Student: How does a nanobody grip a site where greasy side chains and tyrosines lie beside a glycine-rich stretch offering little but backbone? The target is an HMA domain-containing protein from an unclassified Collinsella.

Target sequence: MPHYPYSDELLIGGMSCCGCAQNVTNALNALDGIWATVTYTDHTACIRSKNPIDREVLEAAVRDAGYYVIKP

Starting nanobody: QVQLVESGGGLVQAGGSLRLSCTASGRTIDDFDVAWFRQAPGKEREFLATVFWHDDNTYYMDSVKGRFTISRDKGKNTVYLQMDSLKPEDTAVYYCTAHDASDPNAEYWGQGTQVTVSS

The two are predicted to dock like this:
Amino acid sequence: MPHYPYSDELLIGGMSCCGCAQNVTNALNALDGIWATVTYTDHTACIRSKNPIDREVLEAAVRDAGYYVIKP
Amino acid sequence: QVQLVESGGGLVQAGGSLRLSCTASGRTIDDFDVAWFRQAPGKEREFLATVFWHDDNTYYMDSVKGRFTISRDKGKNTVYLQMDSLKPEDTAVYYCTAHDASDPNAEYWGQGTQVTVSS
Repeated sequence: MPHYPYSDELLIGGMSCCGCAQNVTNALNALDGIWATVTYTDHTACIRSKNPIDREVLEAAVRDAGYYVIKP
Repeated sequence: QVQLVESGGGLVQAGGSLRLSCTASGRTIDDFDVAWFRQAPGKEREFLATVFWHDDNTYYMDSVKGRFTISRDKGKNTVYLQMDSLKPEDTAVYYCTAHDASDPNAEYWGQGTQVTVSS
């Protein structure tokens, strides 16, 4: 697998169930060069990427899925 | 639709404590994720802590973890930020925010309350 040297952590609002976490995961993993895991109980998305992370791109993907990022 | 008013700020000596309040009107705070931010002059706004609407779980930035505590009093429609072991670098205007958990675009901000920590 290609090495994913860049990382970020997002705090996700609006998730009310574990199915919501899957929706956010799917939305983030649709972005090219992004590998994301979303933990519903921690309200977090852990992001790894091949290229430097544009946080606004991540935030827009989350918002388009019906959720939002609480800015750390 | 919802209005947030922060209070409890003031002047305190280093090592001291303050409790900030964020009281909502117009709607109940029960269905909002509520967060605290701060902004010092000439600096970018900094996220500090949040309490989530669904499970009341909390999250803290490392810079305040163990010193600050966020809590919610649904009976008073209020969220608190208890700040202990205050340092001069905590000097800032503190804002509460409420985000409607069902609408990714519905975010509300209070006017802010000044906290000044003297050495």

Tutor: It needs to combine nonpolar packing with well-placed hydrogen bonds. All the structures and outcomes here are computed predictions, not measurements. Numbering runs sequentially along each chain, not by an antibody scheme.

Student: Briefly, what do the binder substitutions F52S and Y59L do to binding?

Tutor: They are predicted to impair it. In the starting CDR2, Phe52 rests against target Leu11, His43 and Ile70, and Tyr59 against the same leucine. The mutant cannot be placed reliably. Lost aromatic surface is a plausible cause, but neither substitution is isolated.

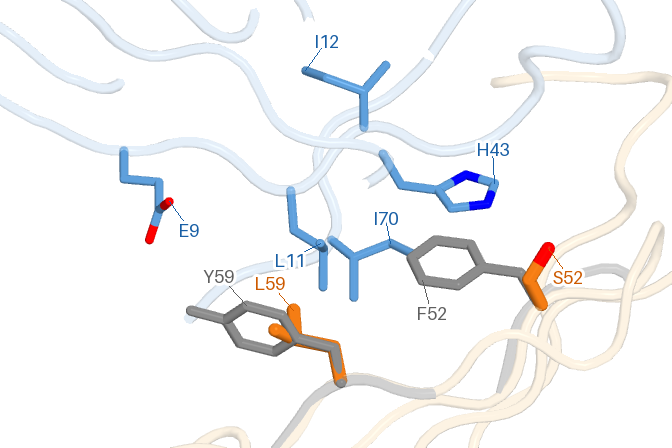
F52S and Y59L overlaid on the earlier pose near target Leu11, His43 and Ile70, with old side chains gray, new ones orange and target residues blue. Here and below, any dashes link polar atoms that lie close in one sampled model; the text follows the consensus of the predictions, so the two can differ.

Student: What is the impact of T50V with H54P?

Tutor: Predicted binding strength increases, making this the running best. In CDR2, Thr50 only grazes target Leu11 and Ile70, whereas Val50 settles against that isoleucine. Pro54 keeps the histidine's contact with target Ser16 but loses its hydrogen bond to target Tyr40. Swapping hydroxyl for methyl may suit the greasy patch, and proline may stiffen the loop.

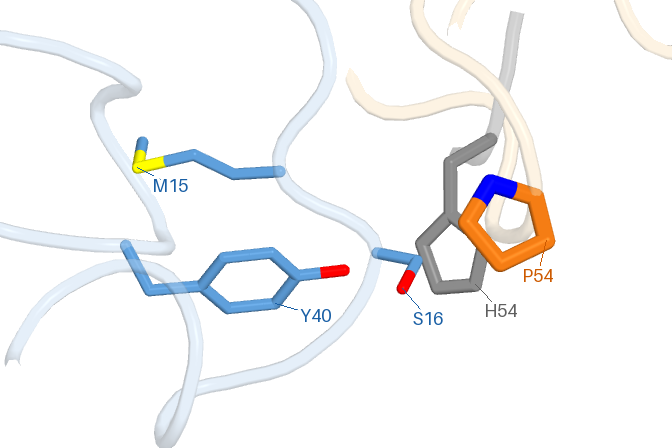
H54P beside target Met15, Ser16 and Tyr40.

Student: If D33E is made, does binding suffer?

Tutor: No, it is expected to hold steady, so Asp33 stays in CDR1. Either acid hydrogen-bonds to target Tyr68 and the Gly14 backbone. The longer glutamate also reaches target Gly13, with no evident benefit.

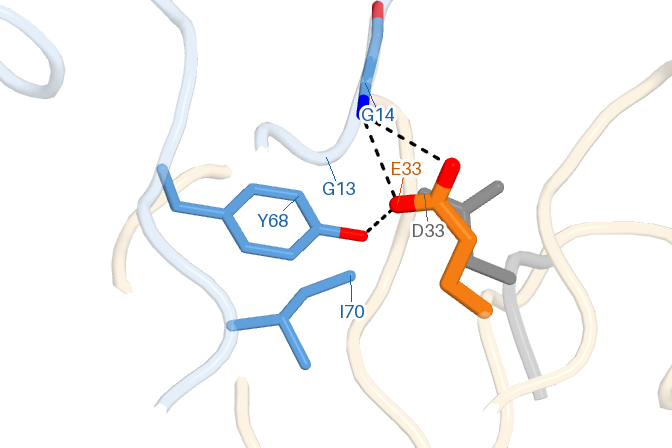
D33E beside target Gly13, Gly14 and Tyr68.

Student: Do P54H and E107K make a weaker binder?

Tutor: Yes, weaker in the prediction. His54 adds hydrogen bonds to target Tyr40 and the Ser16 backbone, while binder position 107 has no lasting contact either way. These contacts don't explain the decline; lost rigidity or the charge reversal might.

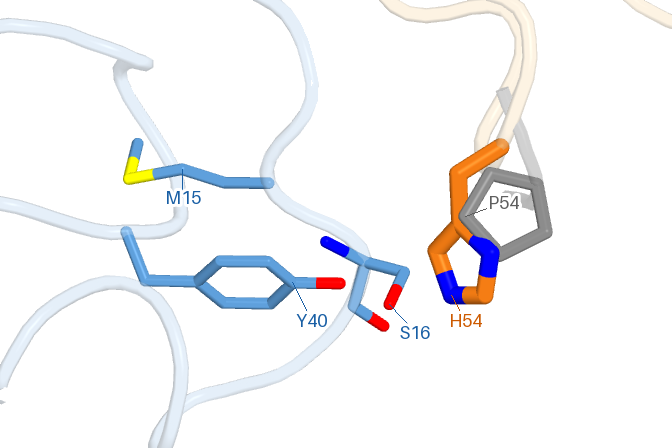
P54H beside target Met15, Ser16 and Tyr40.

Student: How does Y59I compare with the running best?

Tutor: It probably matches it, and Tyr59 stays. Isoleucine leans on target Leu11 as tyrosine does, suggesting that this contact needs no ring.

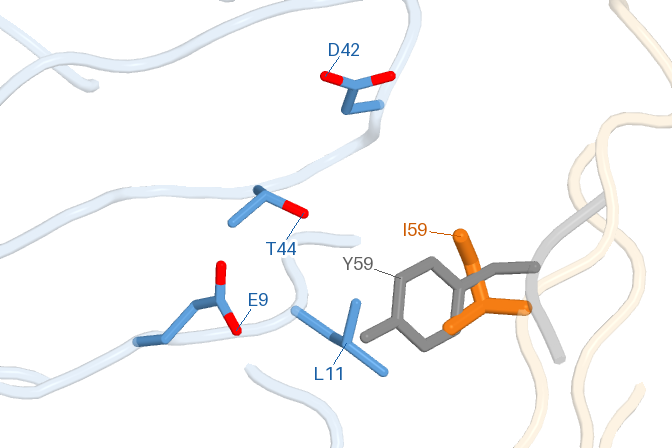
Y59I near target Glu9, Leu11 and Asp42.

Student: Briefly, F52L and binding?

Tutor: It greatly impairs predicted binding. Leu52 still meets target His43 and Ile70 but misses Leu11. Binder Phe47 also loses that leucine, and binder Asp33 loses its bond to target Gly14. The ring seems to help seat its neighbours.

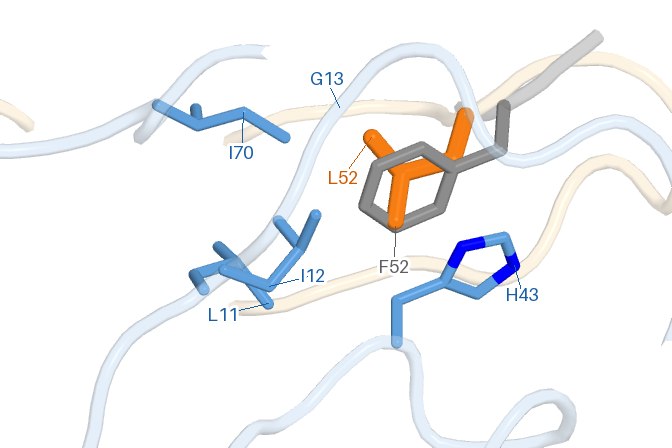
F52L among target Leu11, His43 and Ile70.

Student: Identify the impact of D31N with D56G.

Tutor: Computed binding strength decreases. Neither binder position engages the target steadily, before or after, so direct contacts leave this unexplained. Altered charge or a looser CDR2 could contribute.

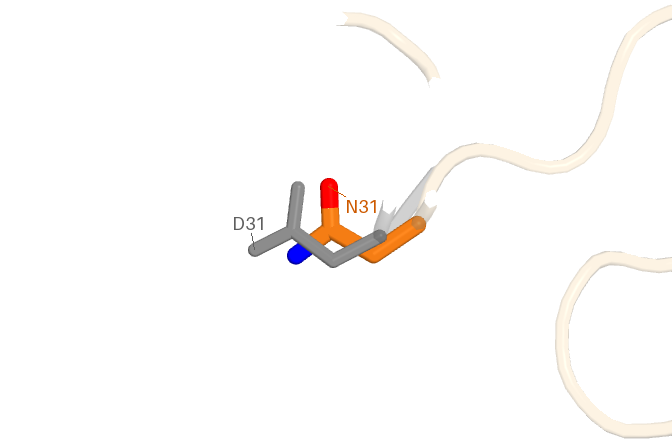
D31N, with no target residue near enough to draw.

Student: Would binding suffer with F52I?

Tutor: Yes, modelled binding suffers. Like leucine, isoleucine keeps target His43 and Ile70 but loses Leu11. The bond from binder Asp33 to target Gly14 goes again, and binder Phe47 leaves target Leu11 and Ile70. Being hydrophobic is apparently not enough here.

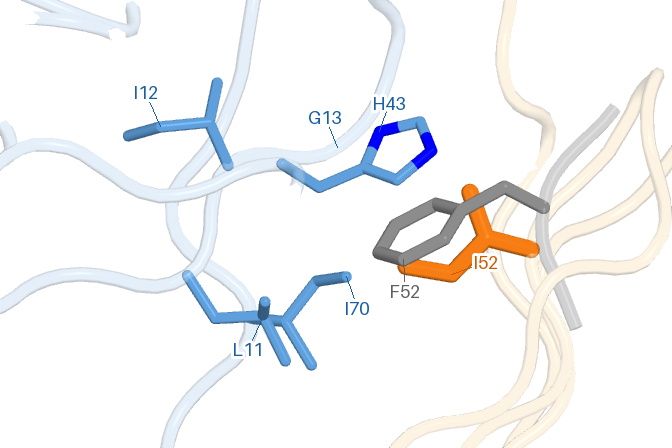
F52I among target Leu11, His43 and Ile70.

Student: Does Y59K weaken the binder?

Tutor: No, predicted binding is about unchanged, and Tyr59 stays. Lysine still touches target Leu11 and adds a salt bridge and backbone hydrogen bond with target Asp42, but binder Phe52 slips off the leucine. That loss, or the cost of stripping water from charges, may offset the gain.

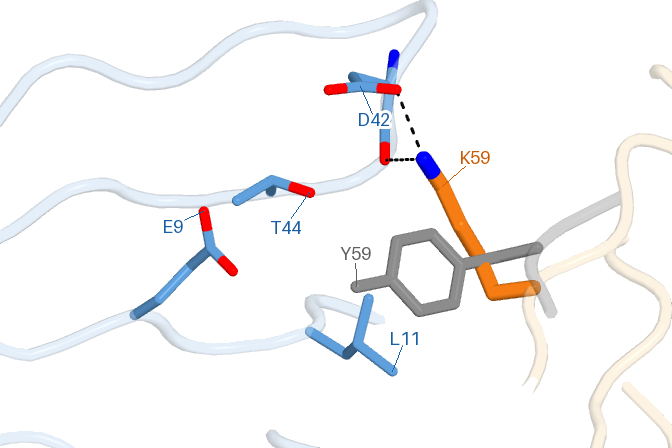
Y59K near target Glu9, Leu11 and Asp42.

Student: Evaluate V34L with P104V against the running best.

Tutor: This mutant probably outperforms it, and takes its place. In CDR3, Val104 keeps proline's contacts with target Arg63, Gly66 and Tyr67 and adds Tyr68. That extra packing may be the reason, although binder position 34, which has no steady target contact in either form, could act indirectly.

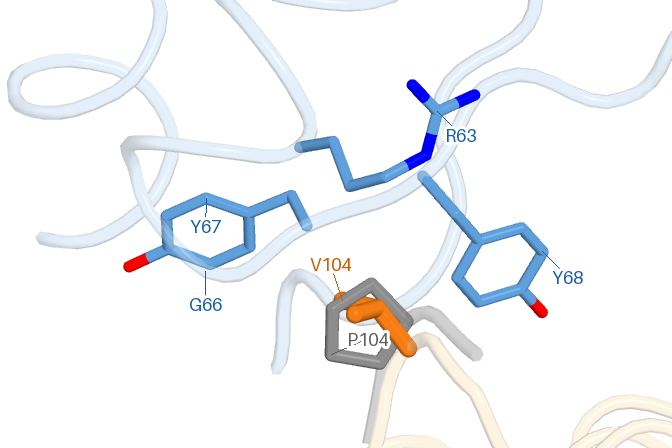
P104V against target Arg63, Gly66, Tyr67 and Tyr68.

Student: In brief, P54F with V104P?

Tutor: They sharply impair predicted binding. Phe54 reaches target Tyr40 as well as Ser16, while the restored Pro104 gives up target Tyr68. This fits a useful role for valine, but a bulky ring at binder position 54 could also be costly.

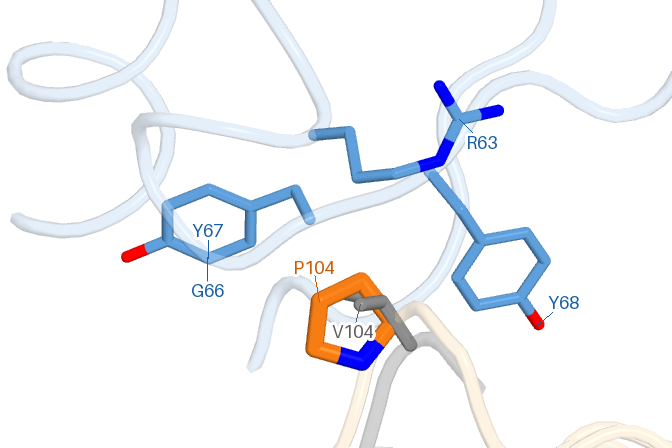
V104P against target Arg63, Gly66, Tyr67 and Tyr68.

Student: What impact do P54H and A101E have?

Tutor: Computed binding strength falls steeply. His54 trades packing against target Ser16 for a hydrogen bond to the target's Met15 backbone. Glu101 presses on target Gly14, which alanine only brushes, and binder Asp33 loses both its bond to that glycine and its packing with target Tyr68. A second acid may repel Asp33, though histidine could share the blame.

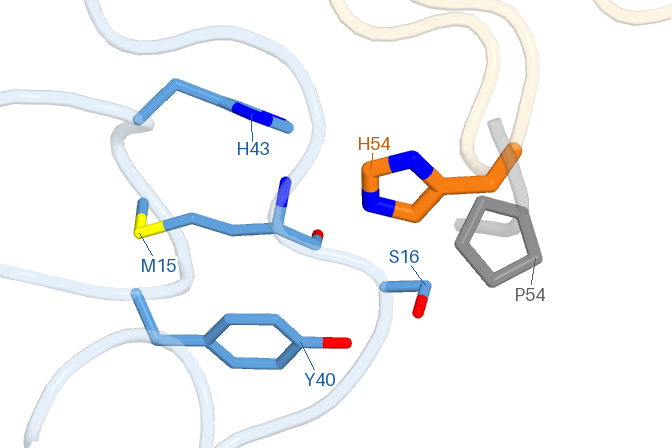
P54H near target Met15, Ser16, Tyr40 and His43.

Student: If A101L is made, does binding suffer?

Tutor: No, it is predicted to improve, giving a new running best. Leu101 in CDR3 lies against target Gly14, plausibly covering backbone that alanine hardly reaches without adding charge. Binder Phe52 gains target Gly13, binder Asp55 switches its hydrogen bond from target His43 to Tyr40, and binder Asn57 loses its bond to target Thr41.

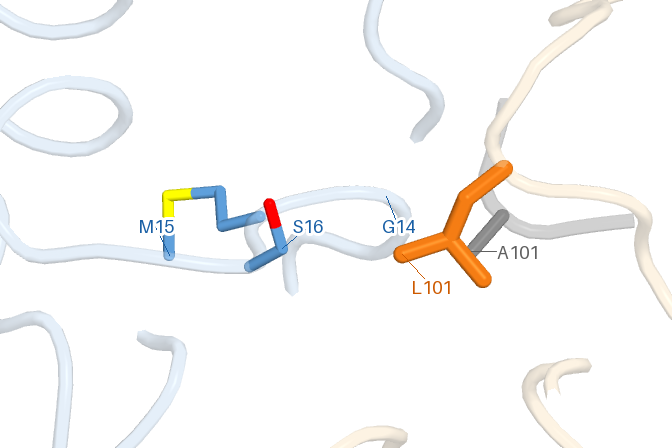
A101L beside target Gly14, Met15 and Ser16.

Student: Does V50Q make it a weaker binder?

Tutor: Yes, far weaker by prediction. Gln50 keeps valine's contact with target Ile70 and adds a hydrogen bond to target Tyr68, while binder Phe52 loses target Gly13. A longer, polar side chain probably fits this greasy spot poorly.

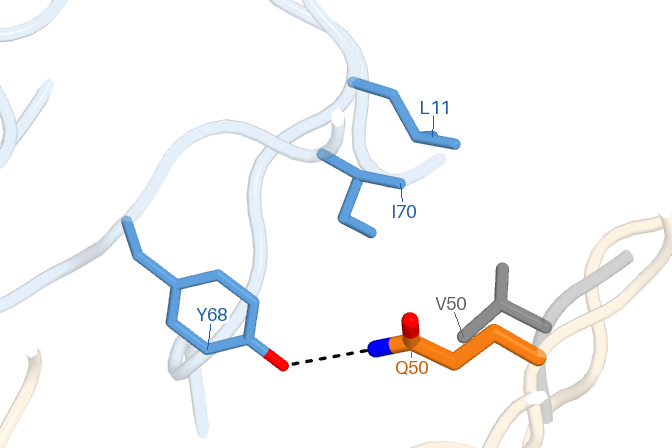
V50Q near target Leu11, Tyr68 and Ile70.

Student: How does F52S alone compare with the running best?

Tutor: It probably underperforms by a wide margin. Phe52 spans target Leu11, Gly13, His43 and Ile70, whereas serine scarcely reaches the histidine. Binder Val50 also loses target Ile70, and other contacts shift, suggesting that the interface rearranges around a gap.

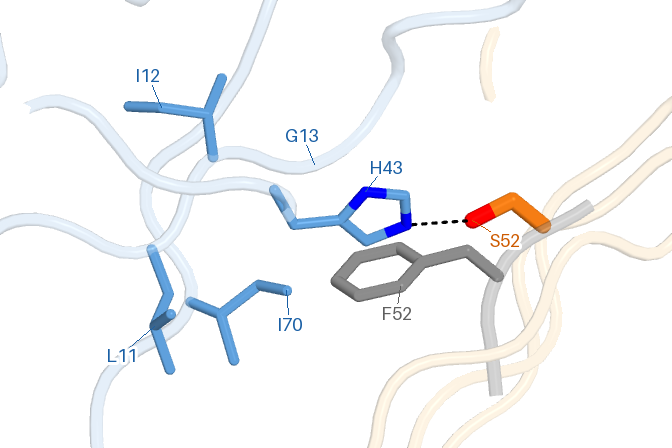
F52S among target Leu11, Gly13, His43 and Ile70.

Student: Briefly, N57T with L101M?

Tutor: They impair modelled binding. Thr57 sits against target His43, which asparagine only skims, and Met101 adds target Ser16 to leucine's contact with Gly14. Binder Asp55 swaps its bond from target Tyr40 back to His43. The contacts offer no clear cause.

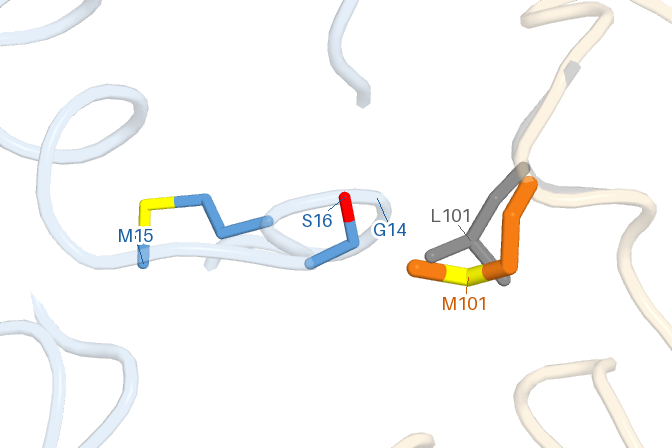
L101M beside target Gly14, Met15 and Ser16.

Student: Identify the impact of P54L with H99M.

Tutor: Predicted binding strength drops greatly. In the running best, Pro54 touches target Ser16 and His99 rests on target Tyr68. The mutant has no dependable placement, so its contacts are unknown, and either substitution could be responsible.

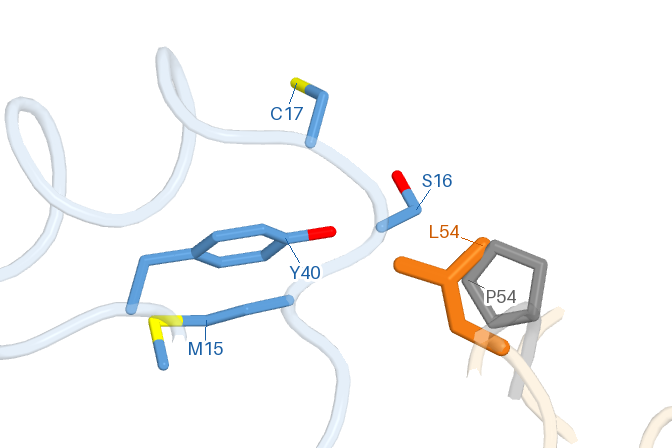
P54L near target Met15, Ser16, Cys17 and Tyr40.

Student: Which design is best overall?

Tutor: The one carrying V34L, T50V, H54P, A101L and P104V. It is predicted to bind far better than the start, with a confidently modelled interface.

Final sequence: QVQLVESGGGLVQAGGSLRLSCTASGRTIDDFDLAWFRQAPGKEREFLAVVFWPDDNTYYMDSVKGRFTISRDKGKNTVYLQMDSLKPEDTAVYYCTAHDLSDVNAEYWGQGTQVTVSS

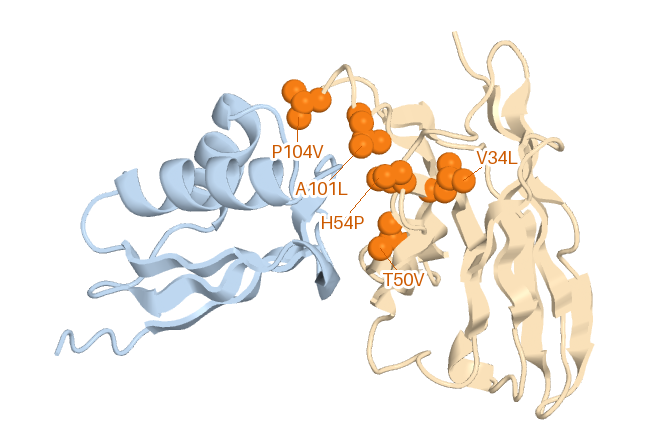
The final complex, with the target pale blue, the binder pale orange and side chains that differ from the start as orange spheres.

Student: So what does this target want from a binder?

Tutor: The predictions favor a nonpolar cover over target Leu11 and Ile70, supplied by binder Phe47, Val50 and Phe52. The clearest preference is for phenylalanine at 52, whereas 59 accepts tyrosine, isoleucine or lysine. Binder Leu101 suits target Gly14, and either acid at binder position 33 links that glycine's backbone to target Tyr68. Binder His99 and Val104 also lie against that tyrosine, and binder Pro54 meets target Ser16, though the evidence for these comes only from paired substitutions.

They disfavor serine or aliphatic side chains at 52, glutamine at 50 and, less certainly, an acid at 101 or bulkier replacements for Pro54. An added hydrogen bond or salt bridge does not by itself promise better predicted binding, especially when existing packing is lost.